# Fitting an antibody to a DUF5615 protein

The surface this antibody covers is a patchwork of helices and loops on a DUF5615 domain-containing protein from Pseudomonadota. Acidic side chains dot it, interspersed with leucines, small polar residues and a histidine. All the structures and binding outcomes here come from computation, and none has been measured.

Target sequence: MTESSRPAWLLDENFPEPAVAHLRASGWDVLAISDTHAALDDADVLSLALDEHRWLATFDRDFGDLIFHQKLPPPPLTLLLRVTSYGPEEPAQWIEQLFDQGQLHLGCFHIFDGRTVRRRPQVRVLG

Starting antibody Fv: VH: EVQLVQSGAEVKKPGASVKVSCKASGYTFTSYLMHWVRQAPGQGLEWIGYIKPSNGHATYRRKFQGRVTMTADTSTSTVYMELSSLRSEDTAVYYCARVNEGGPRPSLDYWGQGTLVTVSS VL: DVQVTQSPSSLSASVGDRVTITCRSSQSPMSRYSKRYASWYLHKPGKAPQLLIYETSKLQSGVPDRFSGSGSGTDFTLTISSLQPEDFATYYCQQIDVIHLTFGQGTKVEIK

Predicted structure:
Amino acid sequence: MTESSRPAWLLDENFPEPAVAHLRASGWDVLAISDTHAALDDADVLSLALDEHRWLATFDRDFGDLIFHQKLPPPPLTLLLRVTSYGPEEPAQWIEQLFDQGQLHLGCFHIFDGRTVRRRPQVRVLG
Amino acid sequence: EVQLVQSGAEVKKPGASVKVSCKASGYTFTSYLMHWVRQAPGQGLEWIGYIKPSNGHATYRRKFQGRVTMTADTSTSTVYMELSSLRSEDTAVYYCARVNEGGPRPSLDYWGQGTLVTVSS
Amino acid sequence: DVQVTQSPSSLSASVGDRVTITCRSSQSPMSRYSKRYASWYLHKPGKAPQLLIYETSKLQSGVPDRFSGSGSGTDFTLTISSLQPEDFATYYCQQIDVIHLTFGQGTKVEIK
Repeated sequence: MTESSRPAWLLDENFPEPAVAHLRASGWDVLAISDTHAALDDADVLSLALDEHRWLATFDRDFGDLIFHQKLPPPPLTLLLRVTSYGPEEPAQWIEQLFDQGQLHLGCFHIFDGRTVRRRPQVRVLG
Repeated sequence: EVQLVQSGAEVKKPGASVKVSCKASGYTFTSYLMHWVRQAPGQGLEWIGYIKPSNGHATYRRKFQGRVTMTADTSTSTVYMELSSLRSEDTAVYYCARVNEGGPRPSLDYWGQGTLVTVSS
Repeated sequence: DVQVTQSPSSLSASVGDRVTITCRSSQSPMSRYSKRYASWYLHKPGKAPQLLIYETSKLQSGVPDRFSGSGSGTDFTLTISSLQPEDFATYYCQQIDVIHLTFGQGTKVEIK
């Protein structure tokens, strides 16, 4: 029996603790920035996601600028949650739903607005 | 004032496991990460990983993934590091060390006295 | 993982000498985009390591001001401006790759 190909996640510091706990209880491999106790800037977060081969989930719109304008090396997948009002476990439920529905495509930057997801191929690292 | 007191020396055979304790005092235990570092005879310092005592989440250097487990008991302000499937090259002094929370990157400001683990056949 | 190399591996010096130890890490594609920092430790046999310098240049509380740190990118330096008898020890550089710590191999400072 082959192992599941579930991705590992990196969750930015803004993820609610109940959502982090939900994903871990469901068996996902999750690194939460809130657990590092380091004052990481967004470039550090991208570096960590790429180095550890983790899909990045974030509420911070600035990652789009870093990837597309500043051309920083992107992680294997980025998910931007553009939702302003939600229950504390909803971000975990969105991640699980989008993954189960096949909506998360490797190499893409995704924007989820609470109802639909849009995606754009990411720019590859220079150098 | 800040003190990290570790358990005593251990002698183990290859294939066994060892569990080293580190009891913290003099600060708010759950507010600081705890790291583990070892030094084998004639070698430099080698980082093993850290644990967040408040929720038990741990991060390990890839070399140790699958053989190391870190846990914390907040009621006794104690962290534990267990290393399994011991080999002779695991002979080392094992240190716990507290992270300095005052900067953008972790540094290790207070250290335990060290625990010698000897693995011999 | 980043490799961290200190130079020299050992040195001999007299009390009062200025001592300089360097610490260089391997460069990864990501190191160009993440700011790097170094910490420095003093280690004597039978004792726990002691933090001297954090965040590249900040002196830990209780550490004499003859110790100083500098550097950026992948290259960092510890300087002891006037070596004292209690300074013979092994010195370790610690760099960090985001959240993963890596120590240099150490520099043994012997007093003539």

Numbering runs sequentially along each chain. H: and L: mark the antibody's heavy and light chains, and residues without a prefix belong to the target. Each mutant is built on and compared with the baseline, the best design so far.

## 1. Can a mutant with R to K at position L:32 and V to R at position L:98 out-bind the starting design?

L:R32, in CDR-L1, has no steady target contact. L:V98, in CDR-L3, rests against L40, D44 and L48.

Prediction: Yes, it can, and it becomes the baseline. L:R98 still touches D44 and L48, hydrogen-bonds to S47 and forms a salt bridge with D51. Nearby, L:D97 no longer sits close to the like-charged D51, though L:H100 loses its hydrogen bond to E52. Since L:K32 makes no steady contact, arginine's match to this acidic helix is the likelier explanation, but the pair does not isolate it.

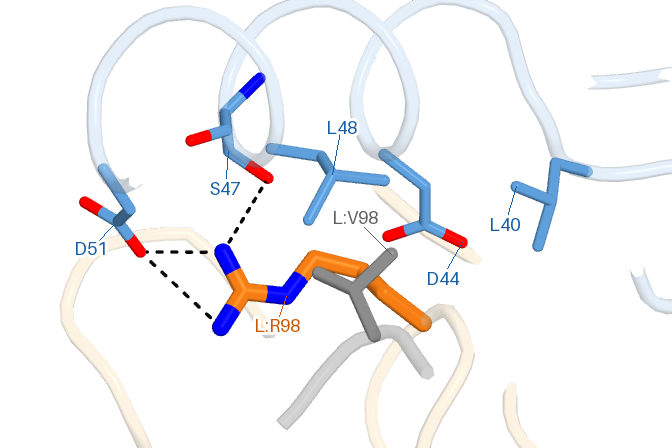
V to R at position L:98 near D44, S47, L48 and D51, with the old side chain gray, the new one orange and target residues blue. Here and below, any dashes link polar atoms that lie close in one sampled model; some don't hold up in repeat predictions, and the text doesn't count them.

## 2. How would L to K at position H:33 and P to Y at position H:104 change engagement with the target?

H:L33, in CDR-H1, leans on T36. H:P104, in CDR-H3, grazes A38 and A39.

Prediction: They weaken it greatly, and the baseline stays. No reliable bound arrangement emerges. A charge in a snug site or an altered loop shape could be responsible.

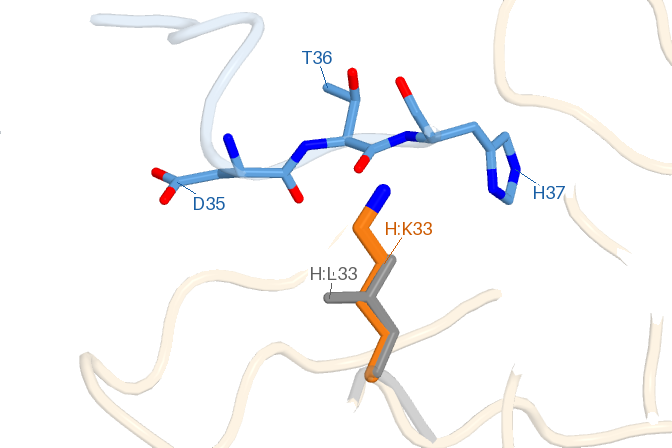
L to K at position H:33, overlaid on the baseline pose beside D35, T36 and H37.

## 3. How does H to R at position H:57, with L to S at position L:101, stack up against the baseline?

H:H57, in CDR-H2, hydrogen-bonds to R24 and lies against R24 and D35. L:L101, in CDR-L3, has no lasting target contact.

Prediction: Far behind it, so both are dropped. The antibody cannot be placed with confidence. Arginine might repel R24, or serine might remove internal support for CDR-L3.

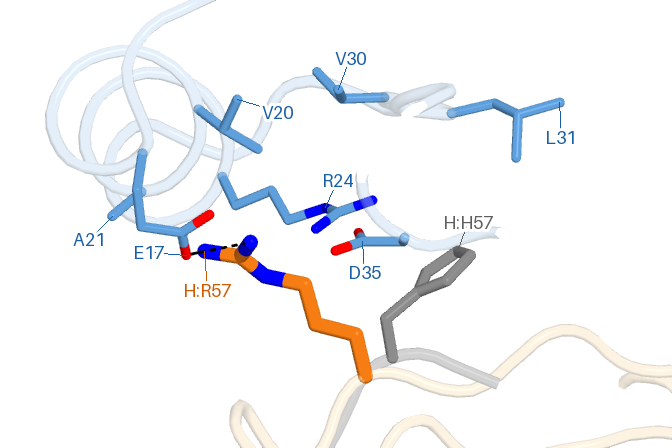
H to R at position H:57, with E17, R24, L31 and D35 among its neighbors.

## 4. Can the mutant with P to T at position H:106 out-bind the baseline?

This CDR-H3 proline only brushes A38.

Prediction: No, it ties, and proline stays. Threonine makes no steady contact, while the H:R105 salt bridge to D44 and the L:M30 contact with L72 disappear. Those interactions seem dispensable here.

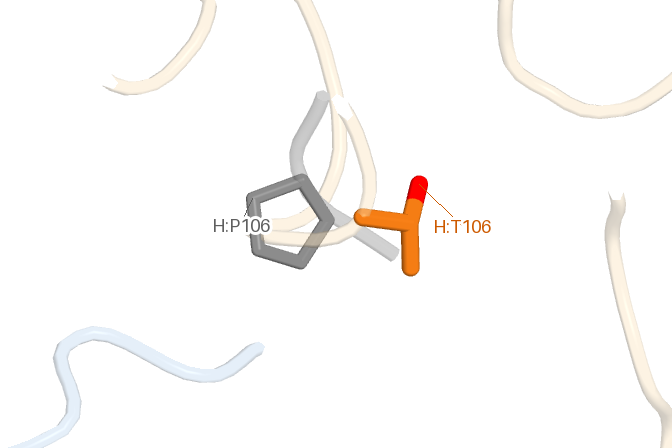
P to T at position H:106, with no target residue close enough to draw.

## 5. How would Y to F at position H:50 change engagement?

H:Y50, in CDR-H2, just reaches D35 and T36.

Prediction: It strengthens engagement and joins the baseline. Phenylalanine settles against T36. Removing the hydroxyl probably lets the ring fit better without burying a polar group.

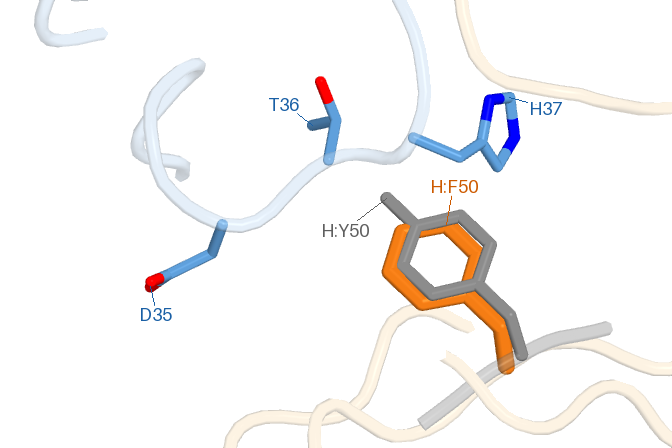
Y to F at position H:50 beside D35, T36 and H37.

## 6. How does H to Y at position H:57, with R to N at position L:98, compare with the baseline?

H:H57 hydrogen-bonds to R24 and touches D35. L:R98 contacts D44, S47 and L48 and pairs with the charge of D51.

Prediction: Behind it, so neither is kept. Tyrosine lies against R24, L31 and D35 without the hydrogen bond. Asparagine hydrogen-bonds to S47 and D51 but cannot form a salt bridge, and L:D97 again sits near D51. Either substitution could account for the decline.

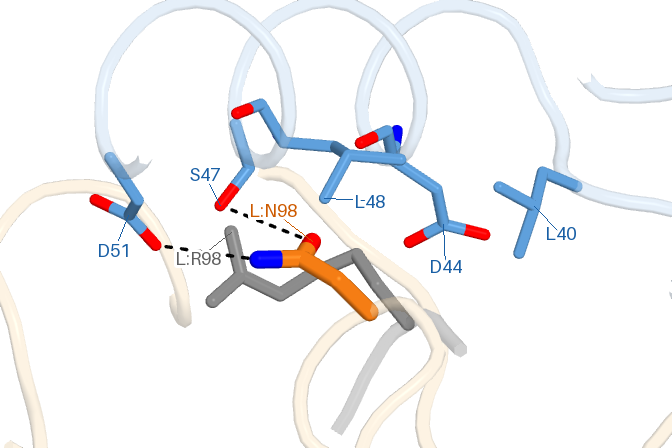
R to N at position L:98 near D44, S47, L48 and D51.

## 7. Can a mutant with P to W at position H:104 and I to N at position L:99 out-bind the baseline?

H:P104 skims A38 and A39. L:I99, in CDR-L3, nestles among L31, T36 and L48.

Prediction: No, it falls far short and is set aside. There is no trustworthy pose to inspect. Asparagine plausibly suits the greasy patch poorly, although a bulky tryptophan could also disrupt CDR-H3.

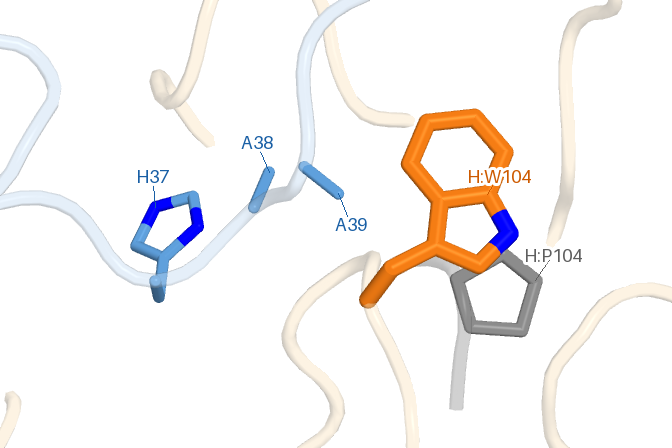
P to W at position H:104, overlaid on the baseline pose near H37, A38 and A39.

## 8. How would R to L at position L:98 change engagement?

The arginine lies along D44 and L48 while bonding to S47 and D51.

Prediction: It weakens engagement, so arginine stays. Leucine touches D44, S47 and L48 but gives up the hydrogen bonds and salt bridge. A new hydrogen bond from H:R62 to the D51 backbone apparently cannot compensate, suggesting that this site needs more than packing.

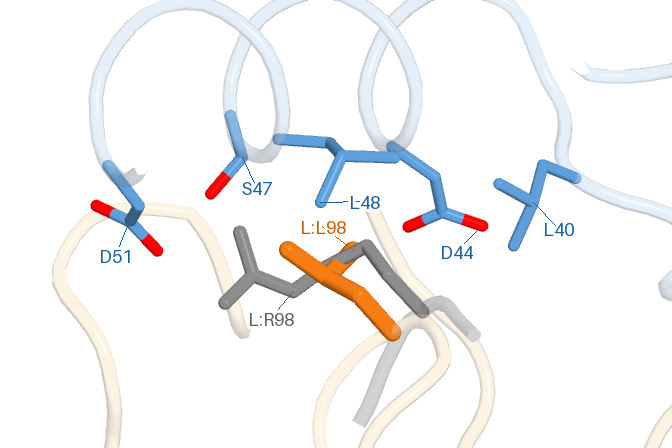
R to L at position L:98 near D44, S47, L48 and D51.

## 9. How does L to H at position H:33 stack up against the baseline?

The leucine now rests against T36 and H37.

Prediction: Roughly level, and leucine is retained. Histidine keeps the H37 contact and trades T36 packing for a hydrogen bond to the D35 backbone, seemingly an even exchange.

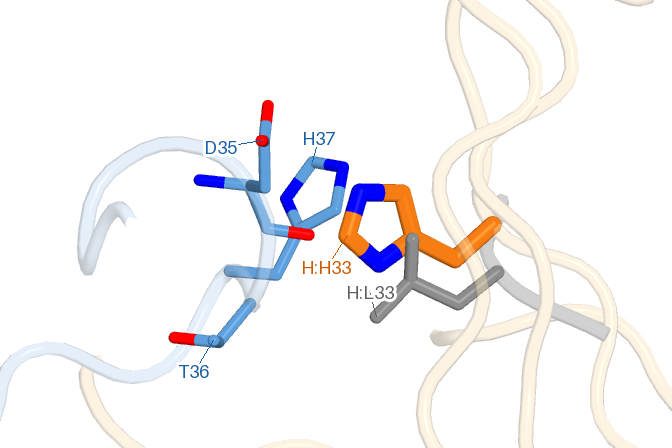
L to H at position H:33 beside D35, T36 and H37.

## 10. Can a mutant with S to Y at position L:34 and I to H at position L:96 out-bind the baseline?

L:S34, in CDR-L1, touches D41 and hydrogen-bonds to D44. L:I96, in CDR-L3, meets H37.

Prediction: No, it falls short, and the baseline holds. Tyrosine lies against both aspartates without that hydrogen bond, and histidine has no steady contact. Either loss may matter.

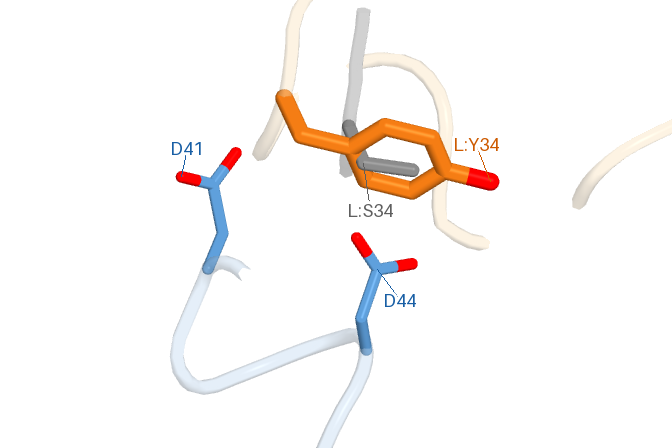
S to Y at position L:34 beside D41 and D44.

## 11. How would H to F at position L:100 change engagement?

This CDR-L3 histidine makes only glancing contact with E52.

Prediction: It strengthens engagement and is carried forward. Phenylalanine packs against L48, and the framework residue H:R62 gains a salt bridge with E52. The nonpolar ring probably suits the leucine while leaving the glutamate to a charged partner.

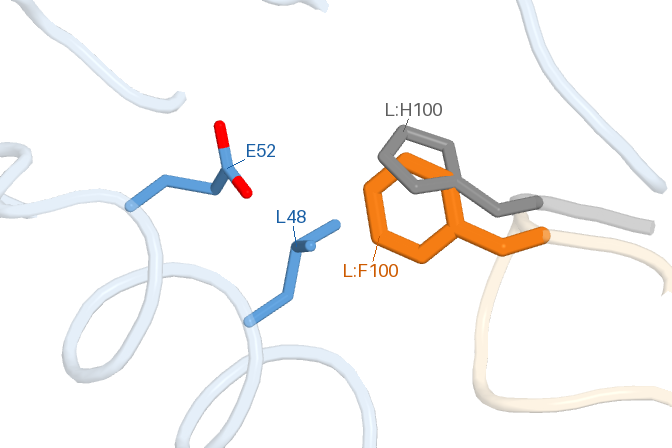
H to F at position L:100 near L48 and E52.

## 12. How does Y to H at position H:32, with G to S at position H:103, compare with the baseline?

Neither H:Y32, in CDR-H1, nor H:G103, in CDR-H3, steadily touches the target.

Prediction: Ahead of it, and both enter the baseline. The new residues make no steady contact either, so direct interactions do not explain the gain. Elsewhere, L:Y33 reaches Q70 and L:R36 forms a salt bridge with D44, while H:K52 loses a hydrogen bond to the S34 backbone. An indirect shift in the loops is possible.

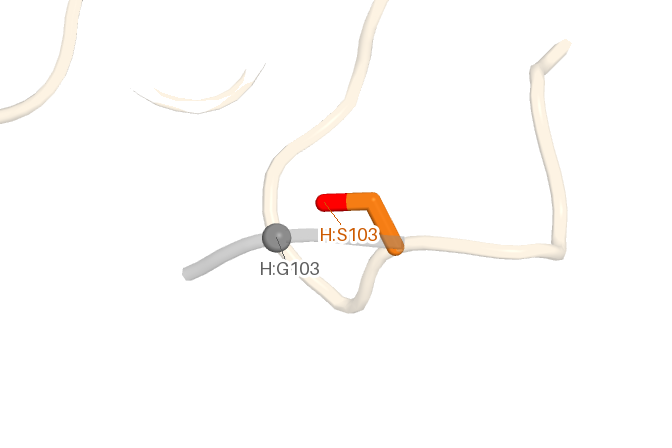
G to S at position H:103, with no target residue near enough to show.

## 13. Can the mutant with R to Y at position L:98 out-bind the baseline?

The arginine still combines packing against D44 and L48, hydrogen bonds to S47 and the D51 salt bridge.

Prediction: No, it falls short, and arginine remains. Tyrosine preserves the packing and hydrogen-bonds to S47 and D51, which points to the missing charge as a likely cause. CDR-L1 also loses packing against D41, Q70 and L72, though L:F100 gains contact with E52.

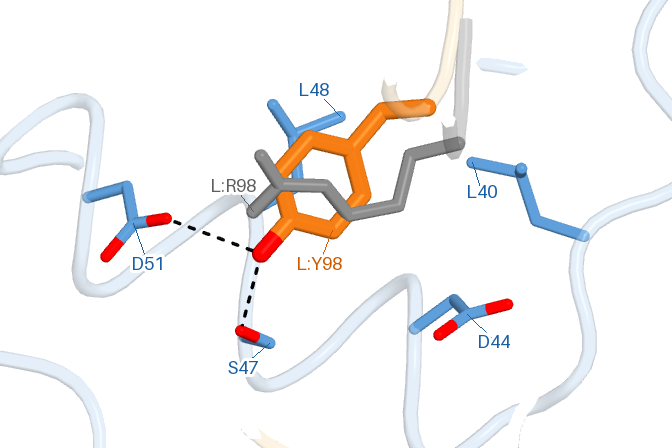
R to Y at position L:98 near D44, S47, L48 and D51.

## 14. How would I to L at position L:99 change engagement?

The isoleucine sits among L31, T36, L40 and L48.

Prediction: It weakens engagement and is not kept. Leucine touches the same residues, so its contacts alone do not explain the result. Its different branching may alter the fit, which would be consistent with L:R36 losing its salt bridge to D44.

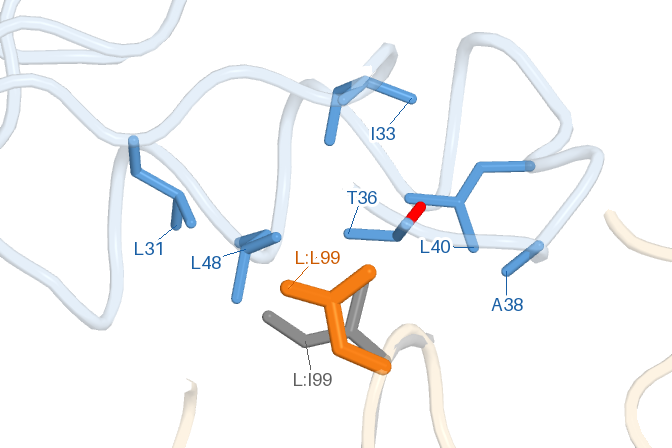
I to L at position L:99 among L31, T36, L40 and L48.

## 15. How does L to Y at position H:33, with F to K at position H:50, stack up against the baseline?

Both original residues press against T36, and H:L33 also meets H37.

Prediction: Far behind it, leaving the baseline unchanged. Tyrosine touches D35, T36 and H37 and hydrogen-bonds to the backbone of D35 and T36, but lysine scarcely reaches T36 and H37. CDR-L1 loses contacts with D41 while gaining one with P73. Putting a charge where phenylalanine packed is a plausible cause, though crowding by tyrosine cannot be excluded.

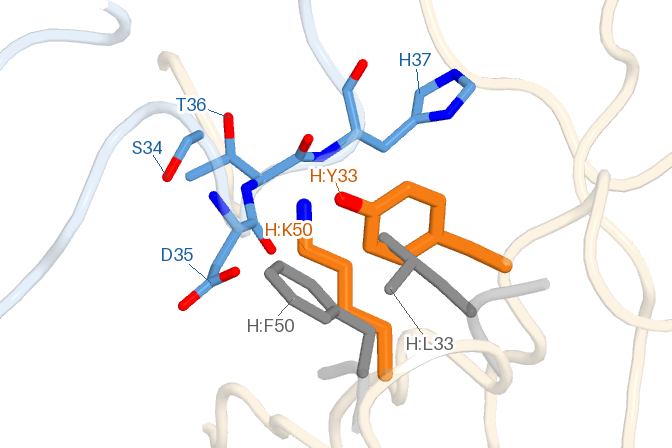
L to Y at position H:33 and F to K at position H:50 beside S34, D35, T36 and H37.

## The resulting design

The best design overall is mutant 12, which is predicted to bind far better than the start. It carries H:H32, H:F50, H:S103, L:K32, L:R98 and L:F100, and its interface is modelled with confidence.

Final sequence: VH: EVQLVQSGAEVKKPGASVKVSCKASGYTFTSHLMHWVRQAPGQGLEWIGFIKPSNGHATYRRKFQGRVTMTADTSTSTVYMELSSLRSEDTAVYYCARVNEGSPRPSLDYWGQGTLVTVSS VL: DVQVTQSPSSLSASVGDRVTITCRSSQSPMSKYSKRYASWYLHKPGKAPQLLIYETSKLQSGVPDRFSGSGSGTDFTLTISSLQPEDFATYYCQQIDRIFLTFGQGTKVEIK

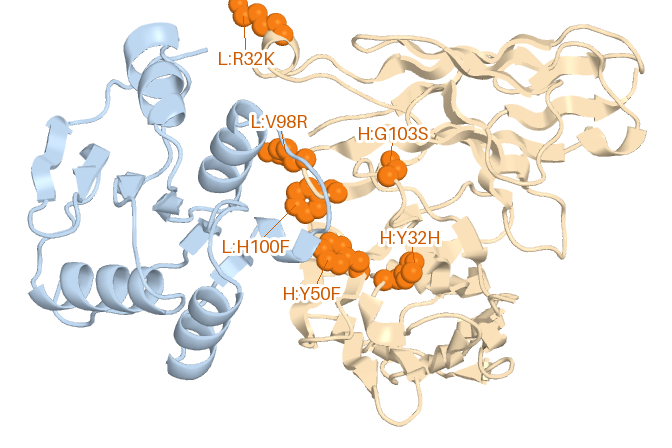
The whole final complex, with the target pale blue, the antibody pale orange and side chains that differ from the start as orange spheres.

## What this target wants

The predictions favor nonpolar packing bordered by partners for the target's acidic residues. In CDR-L3, that means arginine at L:98 to reach S47 and D51, isoleucine at L:99 for the leucine-rich patch, and phenylalanine at L:100 against L48. On the heavy chain, phenylalanine is preferred to tyrosine at H:50, while H:33 accepts leucine or histidine.

Around that center, the modelled complex pairs H:K52 with E17 and D35, H:R62 with E52, and L:R36 with D44. Hydrogen bonds link H:H57 to R24, H:E101 to H37 and L:S34 to D44, although none of these positions is tested alone.

The predictions argue against neutral replacements at L:98 and even the conservative leucine at L:99. With less certainty, because they appear only in paired substitutions, they also discourage lysine at H:33 or H:50, large aromatics at H:104 or L:34, asparagine at L:99, and arginine or tyrosine at H:57.